# Side-chain swaps in a minibinder against a cytoplasmic protein

The target is a cytoplasmic protein, or possibly one domain of it: MLEPENMIKLANMKMPFGKYAGRCLIDLPEEYLLWFDKKGFPKGELGKLLQLCLALKVEGLEEVIRPLKRM

The starting binder has 82 residues: SREQRLRVAKVLLVLLEKYIEIIKTQGPTLEEIEVFKDGLQEFKETMEKWKDEFPEIHKKAVKLIKEVEKLLEEREKKVKAQ

Co-folded model of the target and the binder:
Amino acid sequence: MLEPENMIKLANMKMPFGKYAGRCLIDLPEEYLLWFDKKGFPKGELGKLLQLCLALKVEGLEEVIRPLKRM
Amino acid sequence: SREQRLRVAKVLLVLLEKYIEIIKTQGPTLEEIEVFKDGLQEFKETMEKWKDEFPEIHKKAVKLIKEVEKLLEEREKKVKAQ
């Protein structure tokens, strides 16, 4: 999951459902991701990417990802 | 863990190379330049945190960071001169 292509997906992939549908995954609020952490992340690739997104925000690395939106 | 930090550090070097590619090929706007500067600041902080643990990665990162800074400065001057 710590692959460069997944970092690029966080900057470019859109949330497909929910309160923040249409927003880039990296732009999802940390509290929303924490709610998934408590409730359970979706299955499959989306859930894995959301877990990665939360981990990056917790580590203070989300701003490293934002410039990758142009890719 | 040390292994996880090593994997993250290697990915960060690749992302710095991606920054360089984007800046050279896509000509960021003034607003986008500020986004790059924010990302670069987080790179710097992380690499300084791991400097003693991964000195060769830190050395490579410092060189790439300086190149990104140079490219952003040159781009910013060009955009402001327009």

The site is mostly helical and largely hydrophobic. In the starting design, binder helix 1 lies against target Pro4 and Met7 and extends to Ile65, Pro67 and Leu68, with binder Tyr19 hydrogen-bonding to the backbone of target Val64. Binder helix 2 covers target Leu61, Val64, Arg66 and Pro67.

All structures here are modeled, so every effect on binding is a prediction and not a measurement. Each variant is built on, and compared with, the incumbent, meaning the best design so far.

## Phe36Trp

Phe36Trp ranks lower than the starting design. Binder Phe36, on helix 2, rests against target Pro67, and with tryptophan there the complex cannot be modeled with confidence. The larger ring may not fit, but there are no reliable contacts to check this against.

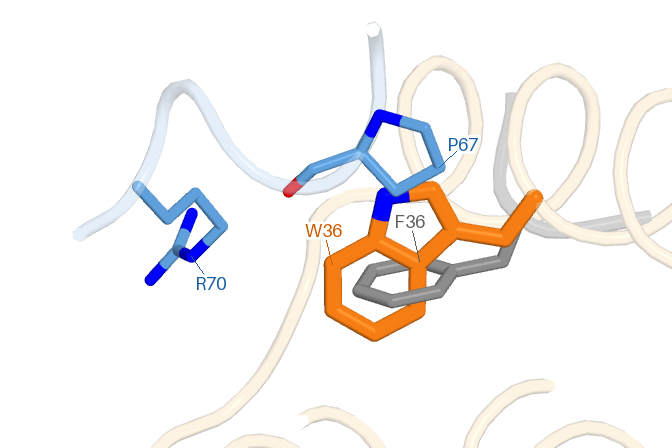
Phe36Trp is overlaid on the earlier pose near target Pro67 and Arg70, with the old side chain gray, the new one orange and target residues blue. The close-ups each come from a single predicted structure, whose polar contacts are dashed; only those that persist from model to model count as bonds in the text.

## Gly39Tyr/Glu42His

This pair is computed to be unfavorable. On helix 2, Gly39 and Glu42 only graze the target around Glu63 and Val64, and the variant has no dependable placement. Crowding by a tyrosine where there was no side chain is plausible, though the histidine could also contribute.

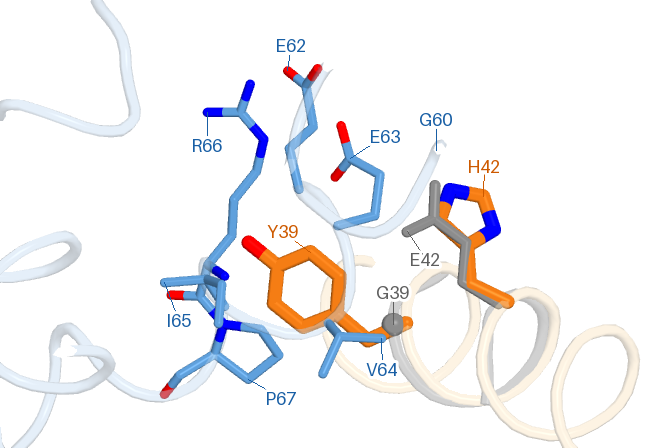
Gly39Tyr/Glu42His is overlaid on the earlier pose beside target Gly60 and Glu62 through Pro67.

## Asp38Ile/Phe43Ile

Asp38Ile/Phe43Ile ranks far higher and becomes the incumbent. Asp38 has no stable contact with the target, whereas Ile38 lies against target Glu63. Also on helix 2, Ile43 takes over the phenylalanine's contact with target Val64, and on helix 1, Lys10 now reaches target Leu2.

Removing an acid near Glu63 may relieve charge repulsion, and a compact aliphatic side chain may fit Val64 better than a ring. The swaps arrive together, so neither can be credited alone.

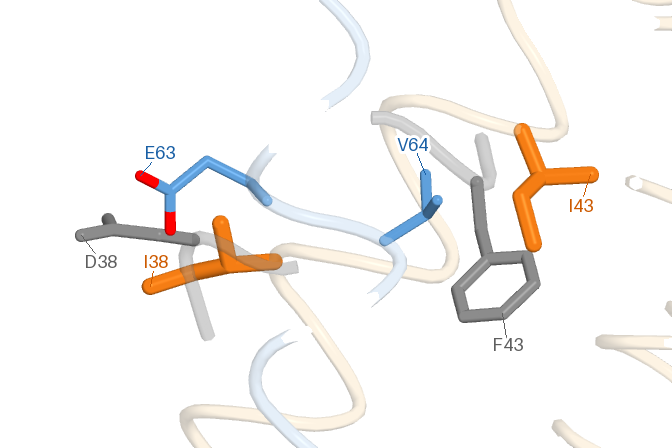
Asp38Ile/Phe43Ile is shown with target Glu63 and Val64.

## Arg7Phe

Arg7Phe is computed to be strongly favorable and is carried forward in the new incumbent. On helix 1, the arginine only skims target Met1, Leu2, Lys48, Gln51 and Leu52. Phenylalanine settles against Met1, Leu2 and Leu52, while binder Val14 gains contact with target Met7. The likely reason is that a nonpolar ring covers this hydrophobic cluster better than a charged group, which may also be poorly placed near target Lys48.

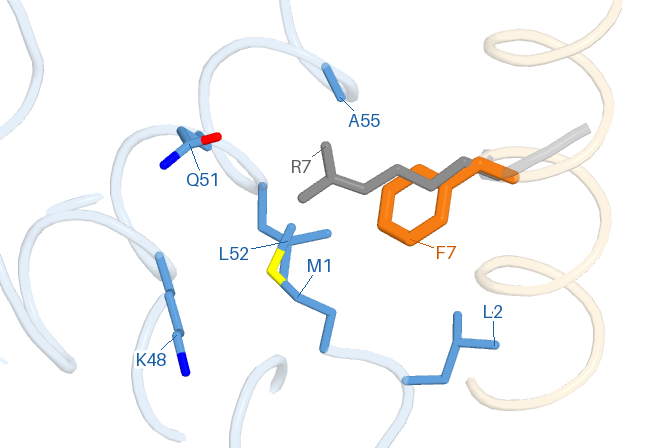
Arg7Phe is shown among target Met1, Leu2, Lys48, Gln51, Leu52 and Ala55.

## Ile43Glu

With Ile43Glu, the design ranks lower. Isoleucine sits against target Val64, which glutamate hardly reaches. Binder Glu42 gains a hydrogen bond to the backbone of target Glu63, but this apparently does not repay the cost of trading a hydrophobic contact for a charge.

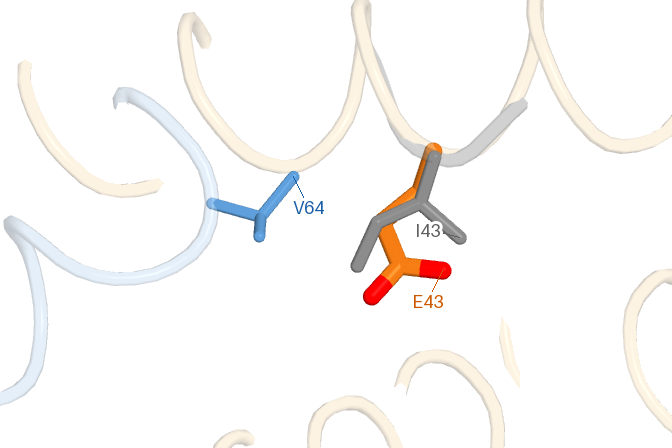
Ile43Glu is shown opposite target Val64.

## Phe36Met/Thr46Leu

These helix 2 swaps are computed to be strongly unfavorable. In the incumbent, Phe36 meets target Pro67 and Thr46 meets target Leu61. Both replacements are hydrophobic, yet the variant cannot be placed reliably, leaving the cause and each swap's share unresolved.

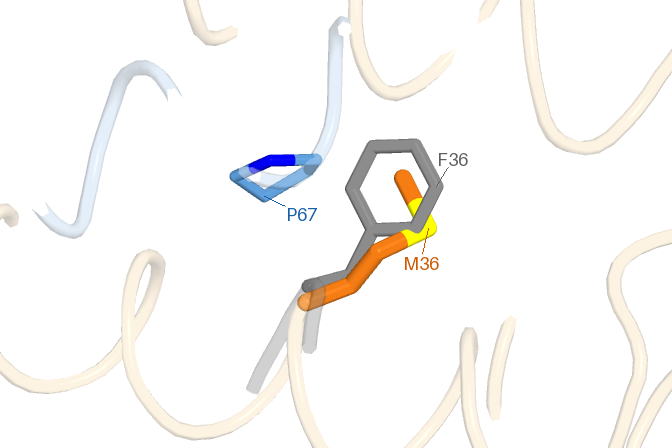
The Phe36Met swap is shown beside target Pro67.

## Ile43Ser

Ile43Ser ranks lower than the incumbent. Serine retains only a marginal contact with target Val64, and binder Ile22 loses its contact with target Leu68. Because an uncharged polar residue falls short as glutamate does, lost nonpolar packing is a likelier shared cause than charge alone.

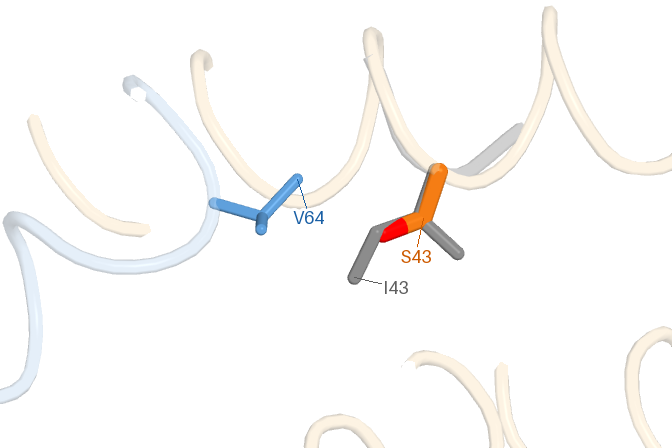
Ile43Ser is drawn with target Val64.

## Phe36Leu/Ile43Trp

The variant carrying Phe36Leu/Ile43Trp ranks far lower. It removes the ring that meets target Pro67 and puts a much larger side chain at the position facing target Val64. Either could disturb the seating of helix 2, but the modeled complex is too uncertain to tell.

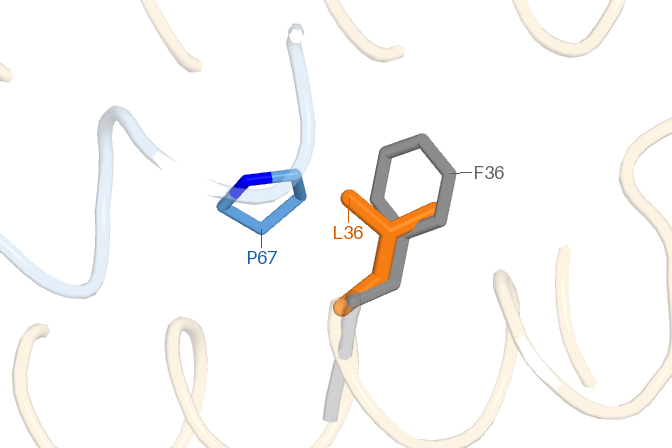
The Phe36Leu swap is shown next to target Pro67.

## Glu42Lys

Glu42Lys leaves the ranking about unchanged, and the incumbent stays. Both side chains merely brush target Gly60, Leu61, Glu63 and Val64. Elsewhere, binder Gln26 picks up target Met71 and binder Lys49 forms a salt bridge with target Glu59, without a net predicted benefit. Position 42 seems peripheral enough to accept either charge.

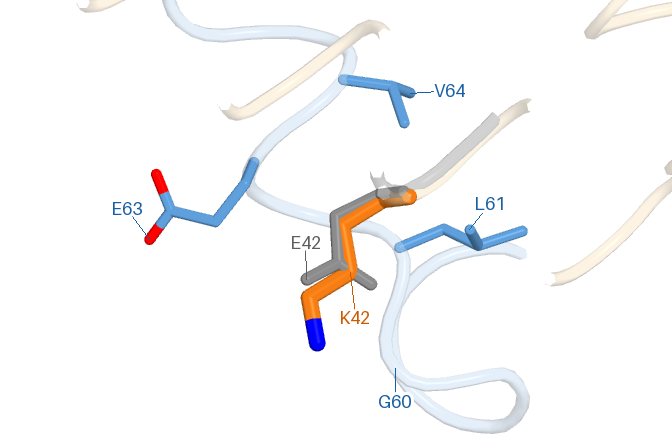
Glu42Lys is shown near target Gly60, Leu61, Glu63 and Val64.

## Phe7Met/Gly39Ala

This combination is computed to be roughly neutral and is not kept. Methionine at binder position 7 holds target Leu52 but gives up Met1 and Leu2, while the methyl of Ala39 gains target Val64 and Pro67. Binder Val8, Lys18 and Tyr19 lose contact with target Glu59, Ile8 and Leu68, respectively. Gains and losses may cancel, or both swaps may simply be tolerated.

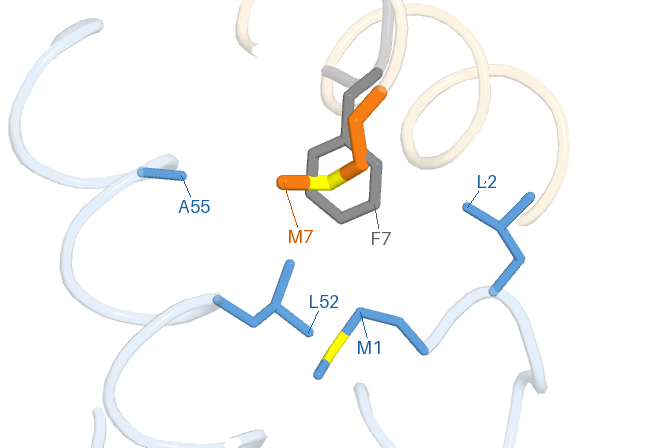
The Phe7Met swap is shown with target Met1, Leu2, Leu52 and Ala55.

## Ile38Arg

Ile38Arg ranks about level with the incumbent, which keeps its isoleucine. Arginine makes only glancing contact with target Glu63, despite their opposite charges. Isoleucine's packing here therefore looks replaceable, and any earlier benefit at this position may have come from removing the aspartate.

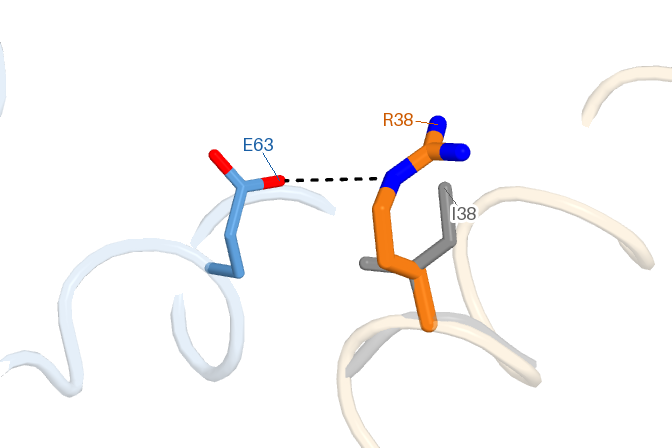
Ile38Arg is shown beside target Glu63.

## Phe7Leu/Glu42Pro

Together, Phe7Leu and Glu42Pro are computed to be unfavorable. Leucine loses target Leu52 and scarcely reaches Met1 and Leu2. Pro42 gains contact with target Val64, but binder Ile38 comes away from target Glu63. Poorer coverage of the hydrophobic cluster and proline's tendency to distort a helix are both plausible causes.

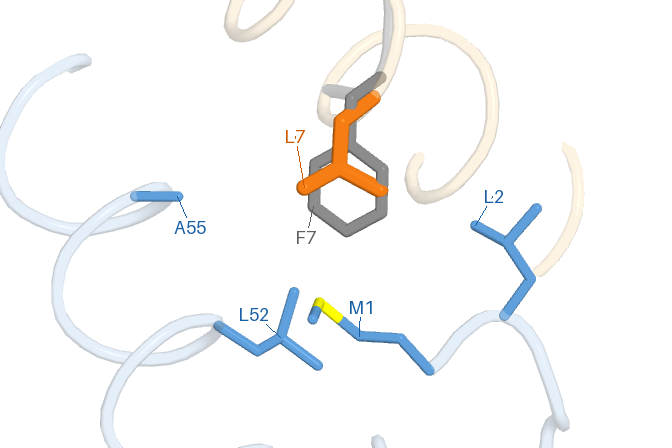
The Phe7Leu swap is drawn among target Met1, Leu2, Leu52 and Ala55.

## Gly39Val

Gly39Val ranks lower. Where glycine makes almost no contact, valine presses against target Glu63, Val64 and Pro67. However, binder Val35 loses target Pro67 and binder Ile38 loses target Glu63. The branched side chain may act as a wedge that displaces its neighbors, which would also fit the results for the variants carrying alanine and tyrosine here.

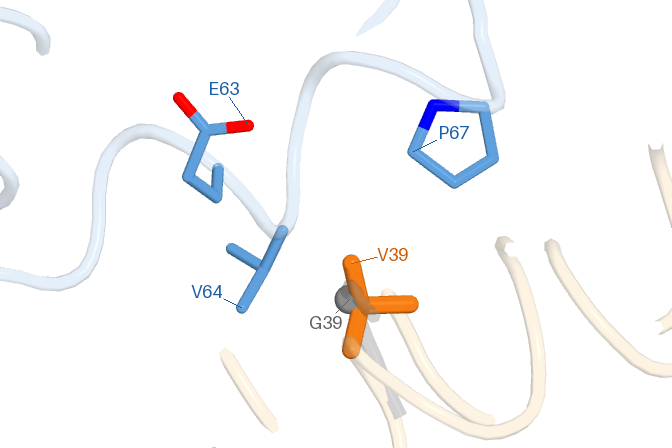
Gly39Val is shown with target Glu63, Val64 and Pro67.

## Val14Glu

The computed effect of Val14Glu is strongly unfavorable. On helix 1, valine nestles against target Pro4 and Met7, whereas glutamate only grazes target Leu2 and Met7. Binder Val8 also loses target Glu59. A carboxylate is costly to take out of water, and this nonpolar patch probably offers little in return.

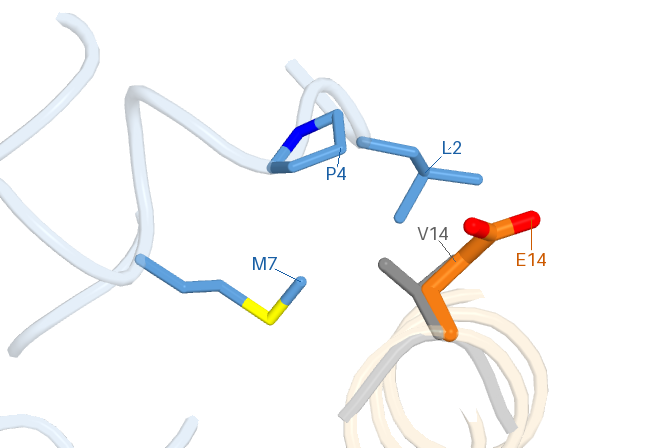
Val14Glu is shown near target Leu2, Pro4 and Met7.

## Phe7Lys/Trp50Tyr

Phe7Lys/Trp50Tyr ranks far lower. Of phenylalanine's contacts, lysine keeps just a faint one with target Leu2. On helix 2, Trp50 lies against target Glu59, which the smaller tyrosine hardly meets. Binder Val8 and Ile22 also lose target Ala55 and Leu68, respectively. Packing thins at both swapped positions, so the penalty cannot be assigned to one.

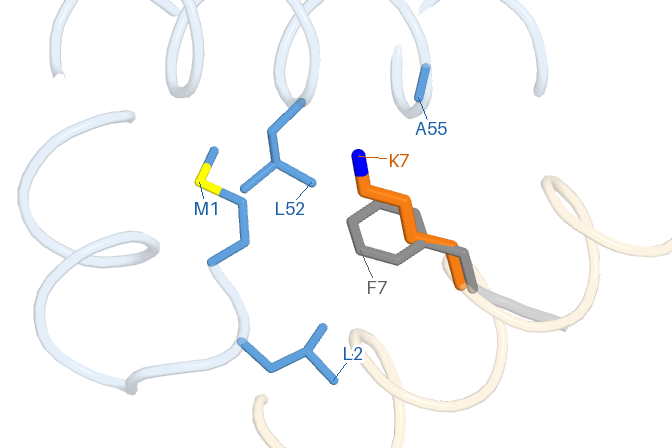
The Phe7Lys swap is shown with target Met1, Leu2, Leu52 and Ala55.

## Ile38His/Trp50Leu

This variant is computed to be strongly unfavorable. Histidine preserves the contact with target Glu63, but Leu50 loses target Glu59 and finds no lasting substitute. Binder Val8 separates from target Ala55, and binder Val14 from target Met7. Since position 38 tolerates arginine, losing the broad tryptophan ring is the likelier cause, although neither swap is tested alone.

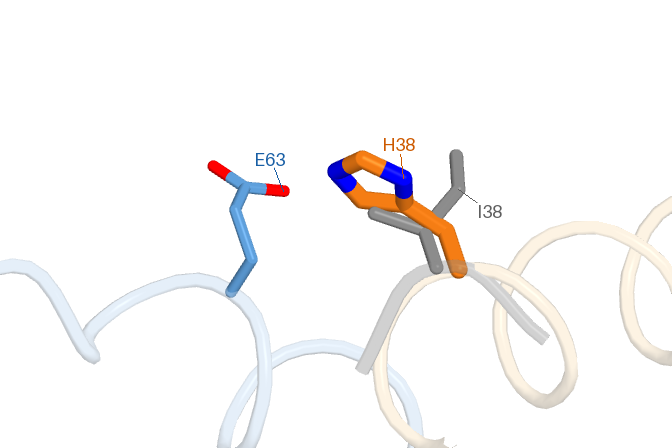
The Ile38His swap is drawn beside target Glu63.

## Phe7Arg/Leu12Ser

With Phe7Arg/Leu12Ser, the design ranks far lower. Arginine contacts target Leu52 but leaves Met1 and Leu2. Further along helix 1, Leu12 sits against target Leu61 and Val64, and serine holds neither. The earlier Arg7Phe result suggests that the reversal is costly by itself, so the serine's share remains uncertain.

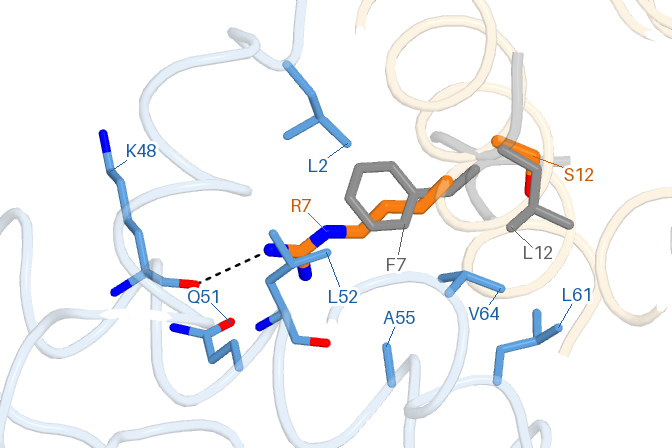
Phe7Arg/Leu12Ser is shown with target Leu2, Lys48, Gln51, Leu52, Ala55, Leu61 and Val64.

## Leu15Ile/Val35Leu

This pair ranks about the same as the incumbent and is not carried forward. On helix 1, Ile15 keeps target Met7 and Val64 but drops leucine's contacts with Ile65 and Leu68. On helix 2, Leu35 keeps target Pro67 but not Arg66. Binder Ile22 also loses target Leu68. The reduced contact does not explain the level result, though both swaps preserve hydrophobic character.

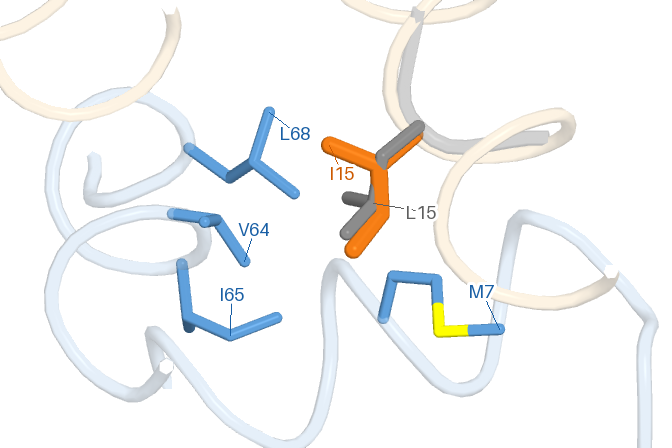
The Leu15Ile swap of this pair is shown with target Met7, Val64, Ile65 and Leu68.

## Leu15Ile

Alone, Leu15Ile is computed to be about neutral, and leucine stays. Isoleucine again retains target Met7 and Val64 while giving up Ile65 and Leu68. Either isomer seems adequate, and comparison with the preceding pair suggests that Val35Leu also has little effect.

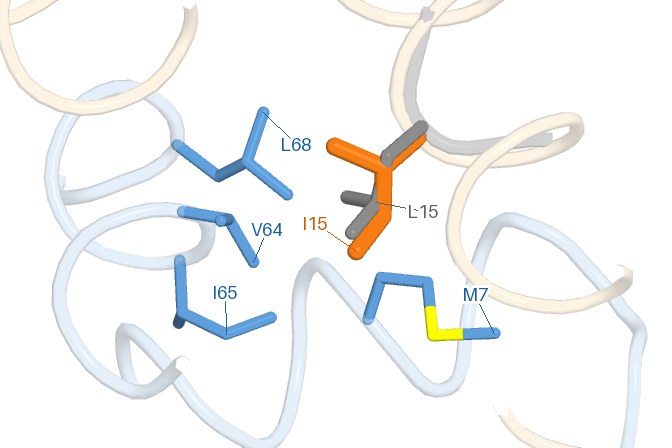
Leu15Ile is drawn among target Met7, Val64, Ile65 and Leu68.

## The best design

The last incumbent carries Arg7Phe/Asp38Ile/Phe43Ile: SREQRLFVAKVLLVLLEKYIEIIKTQGPTLEEIEVFKIGLQEIKETMEKWKDEFPEIHKKAVKLIKEVEKLLEEREKKVKAQ

It ranks far higher than the starting design, and its interface is predicted with confidence.

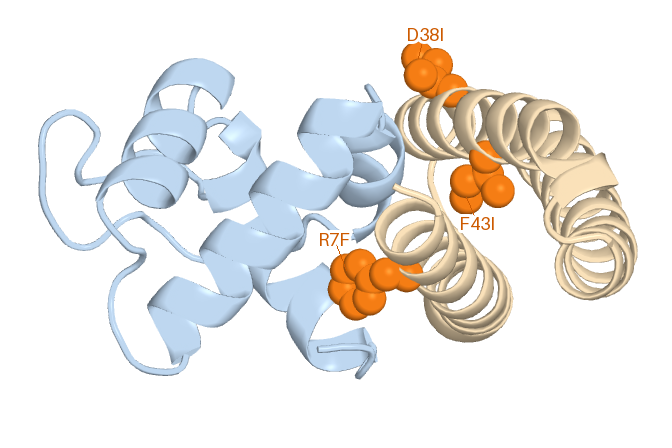
The whole final complex is shown with the target pale blue, the binder pale orange and the side chains that differ from the start as orange spheres.

## What this target wants from a binder

The predictions favor well-fitted hydrophobic side chains along both binding helices. Single swaps give the clearest support to phenylalanine at binder position 7 against target Met1, Leu2 and Leu52, valine at 14 against target Pro4 and Met7, and isoleucine at 43 against target Val64. Phe36, against target Pro67, is also worth keeping, since every variant replacing it ranks lower.

Paired swaps suggest, less firmly, keeping binder Trp50 against target Glu59 and binder Leu12 against target Leu61 and Val64. Binder Val11 and Tyr19 also sit in the modeled interface, the latter with its hydrogen bond to the target backbone, but neither is varied.

There is predicted latitude for leucine or isoleucine at binder position 15, valine or leucine at 35, isoleucine or arginine at 38, and either charge at 42. Position 39 appears best kept small. The models disfavor a positive charge at 7, an acid at 14, polar residues at 43, and added bulk at 36 or beyond alanine at 39.